Mutating a minibinder against a DUF2795 domain-containing protein

The target was a DUF2795 domain-containing protein from Burkholderiaceae.

Target sequence: MSTTDPIDQQISQTLRNVRYPATRDTLVAAACSAGASNDVLLALQALPERDYPDPQSVARWIGSAAGPGLSA

Starting binder sequence: NYSFAFNDPEVRRLARKAKRRYRKLRMKAPLAEYVIAQALGEFDEEIYRKAIALGMRPIKSPEEARSLLRILIRIEKRRLQ

A model of the two together, with the target as the first chain:
Amino acid sequence: MSTTDPIDQQISQTLRNVRYPATRDTLVAAACSAGASNDVLLALQALPERDYPDPQSVARWIGSAAGPGLSA
Amino acid sequence: NYSFAFNDPEVRRLARKAKRRYRKLRMKAPLAEYVIAQALGEFDEEIYRKAIALGMRPIKSPEEARSLLRILIRIEKRRLQ
Repeated sequence: MSTTDPIDQQISQTLRNVRYPATRDTLVAAACSAGASNDVLLALQALPERDYPDPQSVARWIGSAAGPGLSA
Repeated sequence: NYSFAFNDPEVRRLARKAKRRYRKLRMKAPLAEYVIAQALGEFDEEIYRKAIALGMRPIKSPEEARSLLRILIRIEKRRLQ
């Protein structure tokens, strides 16, 4: 398991509960329903408007935005 | 417990930095615009409504504001690659 920020863990949990392909708005709505914190919602809302075919494609975008730079 | 909670100089500095970087995202990122607006004490009813509809909760501390603003700046940095 990754030892990254708790935000990455919350995002991963949200991504597991989503039906794919998913839109940005669907991901944000799912996170909201799961009670995600403001930082998770913000990171998901910042995704480009496109269809995400699987959780890995979403995580790749979020990881880059919230990756090592966020930790550092 | 509103914009006054974010009258932290570091929050204000980060918010202006984020605002400059997210100028074009105002139409695409209502949550980003809400965080920036709240941190700067700028109220925009449309941005507020959109953010609440998307599930955003009021920012409660300067520490939370700094964390959110750093996320915004890093996201913009990703787009520049």

None of these binders was made or assayed, and all structures and binding effects are computed predictions.

Step 1. Leu31→Ala + Met56→His + Leu68→Phe + Arg74→Lys was disfavored by the calculation relative to the starting binder, which remained the running best. Binder Leu31 had lain against target Leu41, Leu42 and Gln45, and binder Leu68 against target Asn38, Asp39 and Leu42. The variant could not be placed reliably, perhaps because shrinking one leucine and enlarging the other spoiled their shared fit.

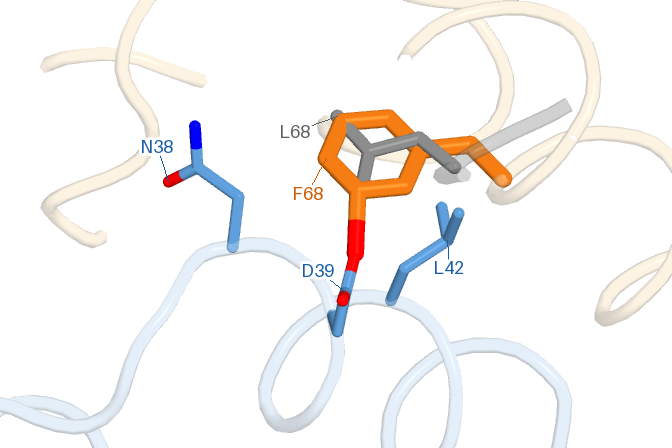
Binder Leu68→Phe beside target Asn38, Asp39 and Leu42, with the old side chain gray, the new one orange and target residues blue. Each close-up shows one of several predicted models, with close polar atoms joined by dashes; the text counts only contacts that most of the models share.

Step 2. The calculation rated Lys28→Arg + Leu54→Val + Arg57→Asn + Leu72→Lys about level with the running best, which was kept. The binder shifted, its Leu31 moving to target Asn38, and its position 72 left target Leu42. Binder residues 28 and 57 still hydrogen-bonded to target Arg24 and Asn38, respectively, plausibly because backbone bonds depend little on the side chain.

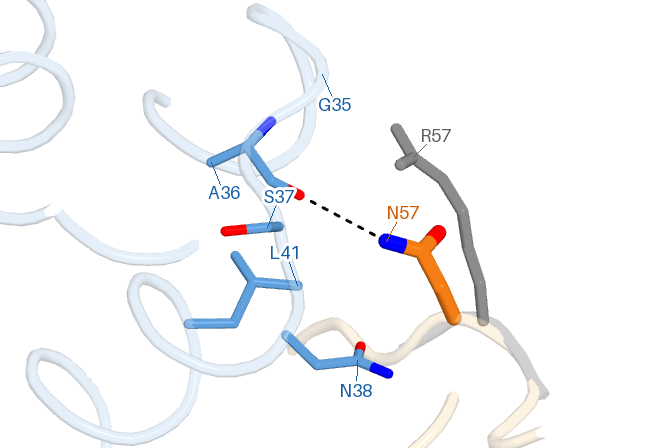
Binder Arg57→Asn near target Ala36, Ser37 and Asn38.

Step 3. Pro30→Tyr + Leu54→Phe + Arg74→Val + Ile75→Val was disfavored, and no dependable complex emerged. Binder Arg74 had reached target Leu70, and binder Ile75 had covered target Ala46 and Ala65. The shorter valines may have lacked that reach, and valine also suits helices relatively poorly.

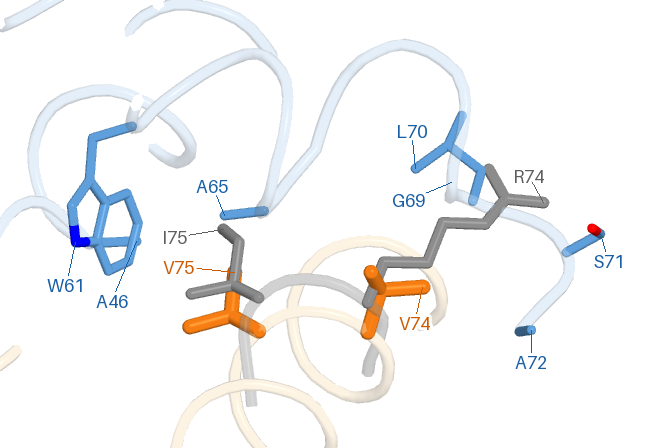
Binder Arg74→Val + Ile75→Val with target Ala46, Ala65 and Leu70.

Step 4. The calculation disfavored Leu31→Phe + Val35→Phe + Glu64→Ser + Ile75→Met, leaving the binding geometry uncertain. Binder Leu31 and Val35 had both met target Leu42, where two aromatic rings may have been too bulky. Serine might also have been too short to preserve the hydrogen bond from binder Glu64 to target Asn38.

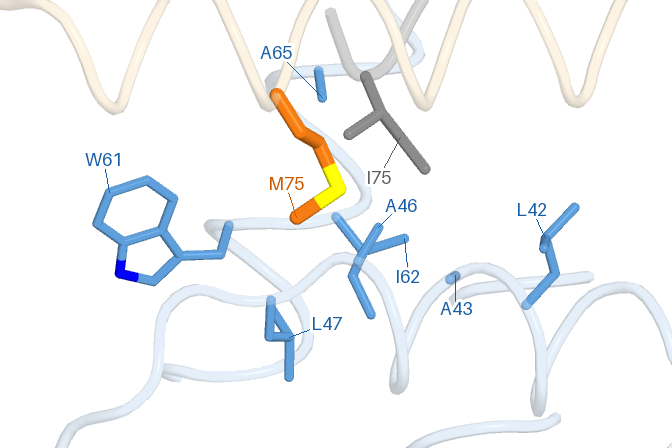
Binder Ile75→Met among target Ala43, Ala46, Trp61 and Ala65.

Step 5. With Lys28→Ala + Pro30→Ser + Val35→Phe + Arg74→Leu, the design was disfavored and found no convincing position on the target. Phenylalanine again replaced binder Val35 beside target Leu42, consistent with crowding. However, binder Lys28 and Arg74 had also made contacts, with target Arg24 and Leu70, so the cause was not isolated.

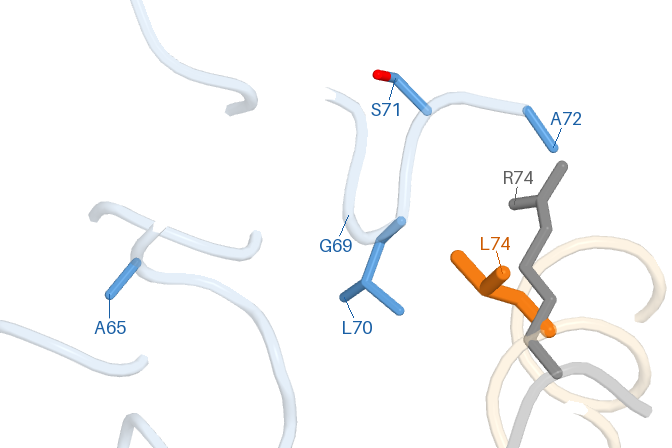
Binder Arg74→Leu near target Ala65, Gly69 and Leu70.

Step 6. Leu54→Gln + Ile59→Val + Leu68→Asp + Arg78→Leu was disfavored by the calculation, with no trustworthy interface. In the old arrangement, binder Asp68 would have put a negative charge beside the target's acidic Asp39 and nonpolar Leu42, a likely mismatch. Leucine also lacked the polar group with which binder Arg78 had bonded to target Ser64.

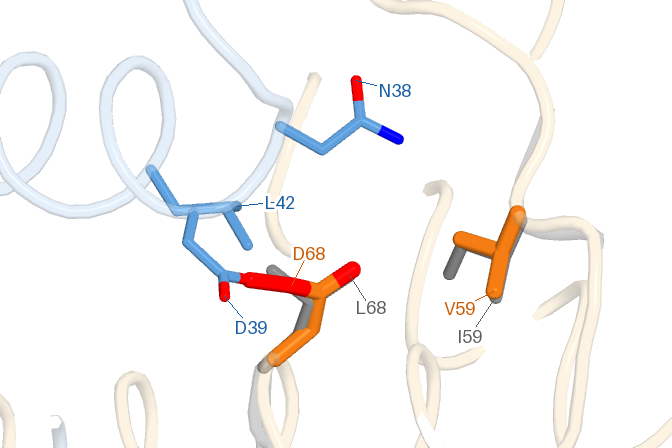
Binder Leu68→Asp + Ile59→Val with target Asn38, Asp39 and Leu42.

Step 7. Val35→Ile + Ile71→Arg + Leu72→Gly + Arg79→Lys came out disfavored. Binder Ile71 had rested against target Asp39, so arginine offered a possible salt bridge, but the model was too uncertain to show one. Glycine removed a side chain that had touched target Leu42 and may have loosened the binder's fourth helix.

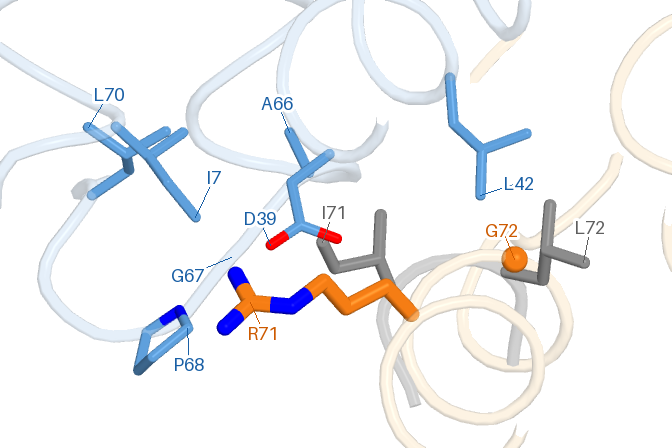
Binder Ile71→Arg + Leu72→Gly near target Ile7, Asp39 and Leu42.

Step 8. The calculation disfavored Met56→Tyr + Arg57→Leu + Leu68→Lys + Ile71→Tyr and gave no firm placement. All four original binder residues had contacted target Asn38 or Asp39. Although lysine could complement that aspartate, a charge of either sign at binder position 68 may have sat poorly against target Leu42.

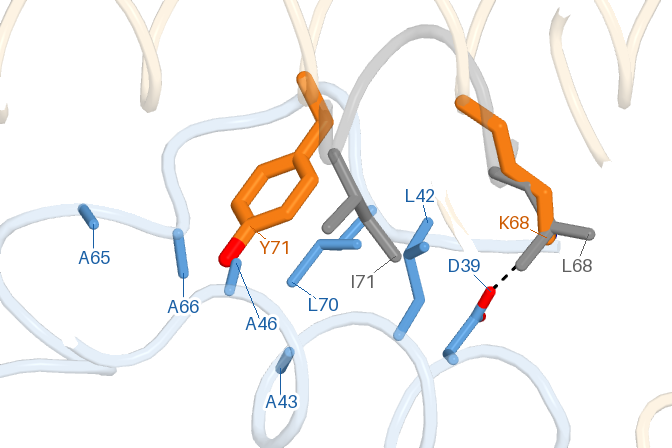
Binder Ile71→Tyr + Leu68→Lys beside target Asp39, Leu42 and Ala43.

Step 9. Ala29→Val + Arg57→Met + Ile59→Val + Arg74→Lys was neither favored nor disfavored, and was not retained. Binder Val29 gained contact with target Gln45 and Ala46, while binder Met57 lost the hydrogen bond to target Ala36 but kept its backbone bond to target Asn38. Binder Lys74 touched target Ala66 instead of Leu70. Gains and losses may have cancelled.

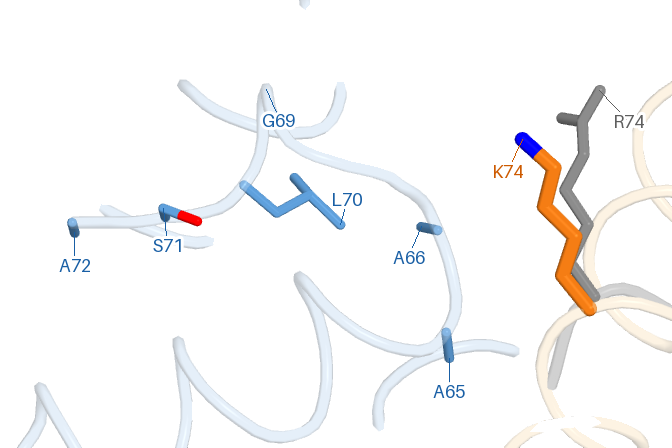
Binder Arg74→Lys with target Ala65, Ala66 and Leu70.

Step 10. Pro30→Lys + Met56→Leu + Arg66→Ile + Arg78→Lys was disfavored, and its contacts could not be assigned. Binder Met56 had touched target Asn38, and binder Arg78 had leaned on target Trp61 while bonding to Ser64. Lysine preserved the charge but lacked arginine's flat guanidinium group, which may have suited that aromatic and polar site.

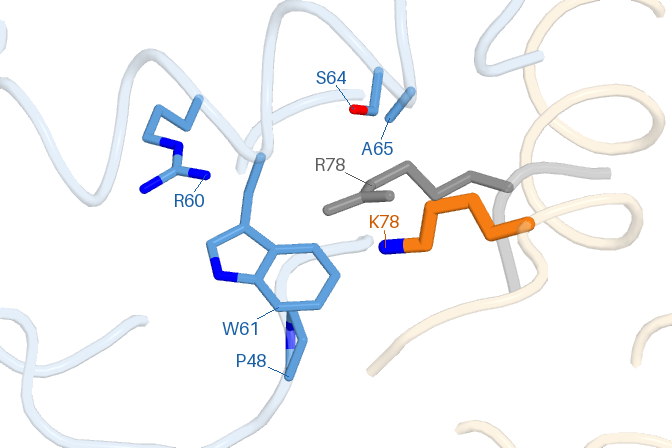
Binder Arg78→Lys near target Arg60, Trp61 and Ser64.

Step 11. The variant carrying Ala29→Thr + Leu54→Arg + Leu72→Arg + Arg79→Leu was disfavored and lacked a well-defined binding mode. Binder Leu54 had grazed a largely nonpolar patch including target Val28, Cys32 and Leu41, where arginine may have been hard to accommodate. Charge at binder position 72 was a weaker explanation, since step 2 had tolerated lysine there.

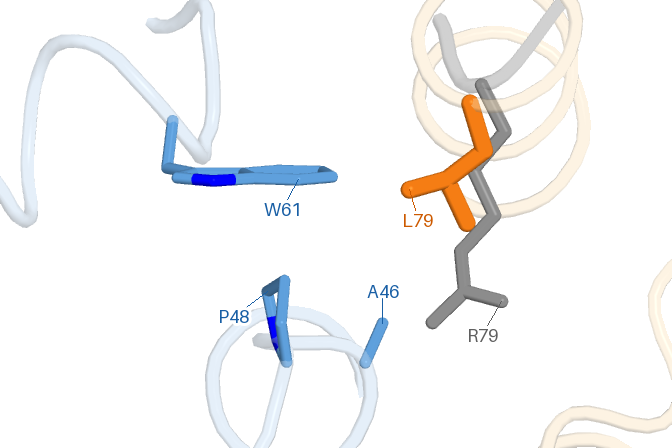
Binder Arg79→Leu beside target Ala46, Pro48 and Trp61.

Step 12. Leu31→Phe + Leu54→Phe + Ile59→Val + Glu64→Thr was disfavored by the calculation, which could not seat it reliably. As in step 4, a ring replaced binder Leu31 and a short hydroxyl side chain replaced binder Glu64. Crowding near target Leu41 or loss of a hydrogen bond to target Asn38 could explain both results.

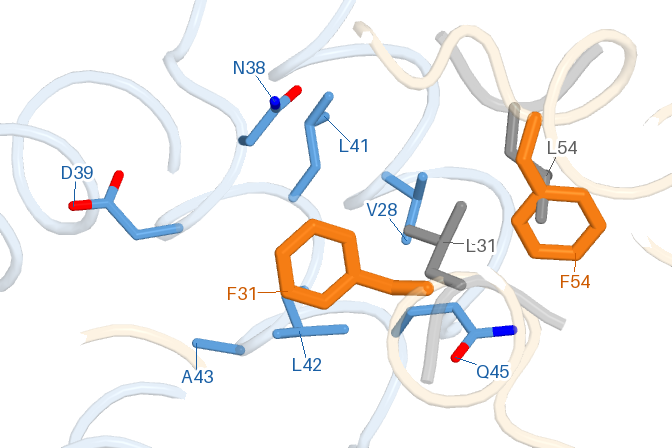
Binder Leu31→Phe + Leu54→Phe, overlaid on the earlier design's placement, with target Val28, Leu41, Leu42 and Gln45.

Step 13. Ala29→His + Pro30→Tyr + Met56→Thr + Leu72→Phe made little difference to the calculation, so the starting design remained the running best. Binder His29 hydrogen-bonded to the backbone of target Leu42, and binder Met27 gained contact with target Ala46, Leu47 and Pro48. Possibly offsetting this, binder Leu31 lost target Leu41 and Gln45, and binder Thr56 only brushed target Asn38.

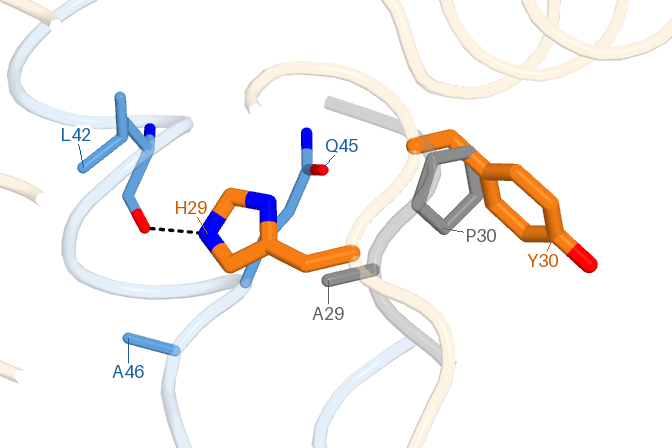
Binder Ala29→His + Pro30→Tyr near target Leu42, Gln45 and Ala46.

Step 14. The calculation disfavored Leu31→Ala + Leu68→Phe + Leu72→Val + Arg78→Asn, and the complex was poorly defined. All three binder leucines had touched target Leu42. The first two mutations had also appeared in step 1, which suggested, without proving, that this nonpolar cluster was sensitive to side-chain size.

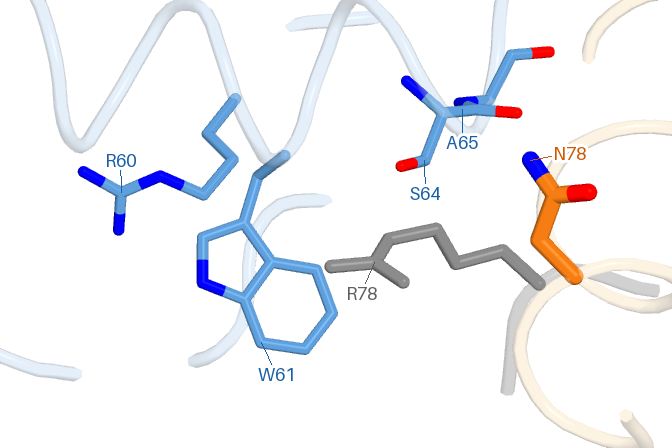
Binder Arg78→Asn, superimposed on the earlier design's placement, with target Arg60, Trp61 and Ser64.

Step 15. Ala29→Ser + Ile52→Pro + Arg57→Lys + Ser67→Asn was strongly favored by the calculation and became the running best. Where binder Ala29 had scarcely reached target Gln45, serine lay against it and hydrogen-bonded to both its backbone and its side chain. Binder Lys57 kept the backbone bond to target Asn38 but lost the bond to target Ala36. Binder Met27, Lys28 and Met56 gained contacts with target Ala46, Glu49 and Leu42, respectively, while binder Leu72 left target Leu42. The pairing of a small hydroxyl residue with glutamine was the most visible explanation, although binder Pro52 and Asn67, which made no steady target contact, could have acted through the fold.

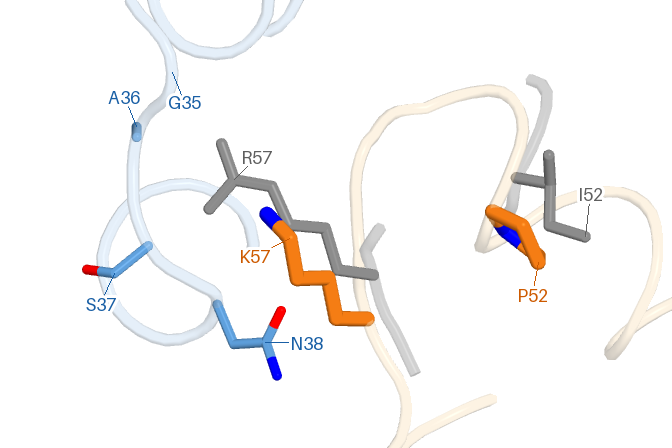
Binder Arg57→Lys + Ile52→Pro with target Ala36, Ser37 and Asn38.

Step 16. Against the new running best, Ala32→Ile + Leu54→Ile + Lys57→Leu + Arg78→Pro was strongly disfavored, with no credible bound arrangement. Binder Arg78 had lain on target Trp61 and bonded to the backbone of target Arg60. Proline could donate no such bond and may also have distorted the binder's fourth helix.

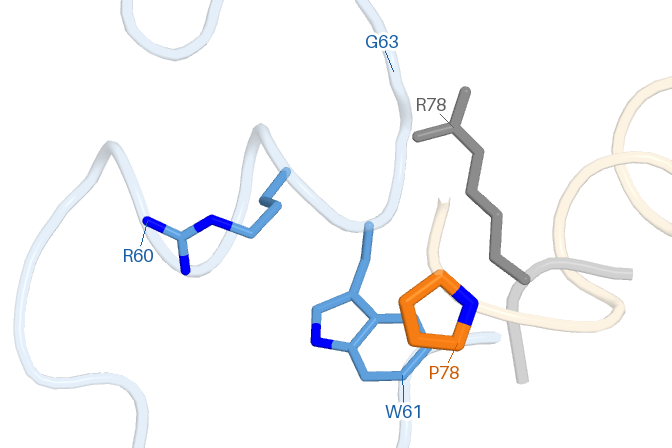
Binder Arg78→Pro, overlaid on the earlier design's placement, near target Arg60, Trp61 and Gly63.

Step 17. The calculation favored Ser3→Leu + Ile47→Ala + Ile73→Leu + Glu76→Gln, and these mutations joined those of step 15 in the running best. None of these binder positions touched the target consistently before or after, so the contacts did not explain the gain. Alanine and leucine suit helices better than isoleucine and may have steadied the fold.

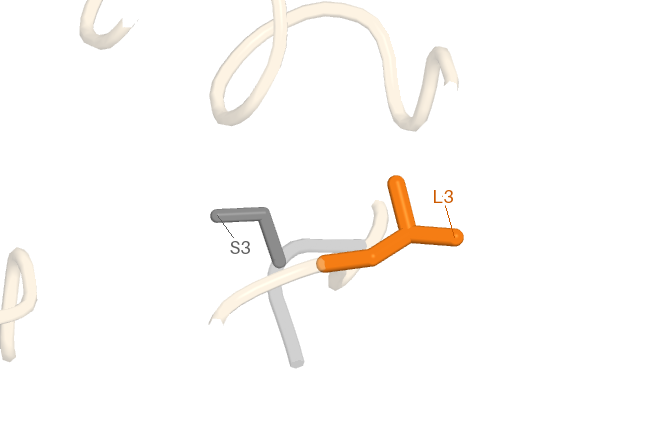
Binder Ser3→Leu, with no target residue near enough to be drawn.

The design from step 17 was the best overall, strongly favored over the start and modelled with a confident interface.

Final binder sequence: NYLFAFNDPEVRRLARKAKRRYRKLRMKSPLAEYVIAQALGEFDEEAYRKAPALGMKPIKSPEEARNLLRILLRIQKRRLQ

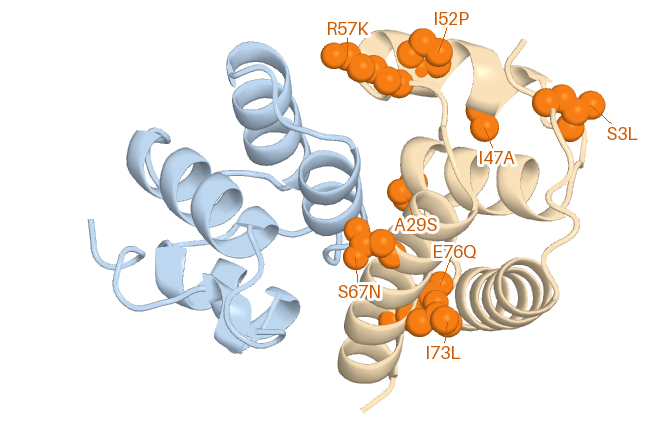
The whole final complex, with the target pale blue, the binder pale orange and side chains that differ from the start as orange spheres.

The predictions favored aliphatic side chains along the target helix from Asn38 to Ala46. Binder Leu31, Val35 and Leu68 gathered around target Leu42, while binder Ile71 and Ile75 extended the contact over target Asp39, Ala43 and Ala46. Binder Met27 and Met56 added packing at either end.

Polar contacts framed this core. Binder position 29 did best with a small hydrogen-bonding residue, serine, facing target Gln45, and binder Glu64 bonded to target Asn38. Binder Arg78 and Arg79 lay against target Trp61 and bonded to the target backbone. Binder positions 28 and 57 held target Arg24 and Asn38 through backbone bonds and tolerated some side-chain variation.

The predictions argued against aromatic residues at binder positions 31, 35 and 68, alanine at 31, charge at 68, shorter side chains at 64, and replacement of binder Ile71, Ile75, Arg78 or Arg79. Because every mutation came in a group, these preferences remained inferences from whole variants.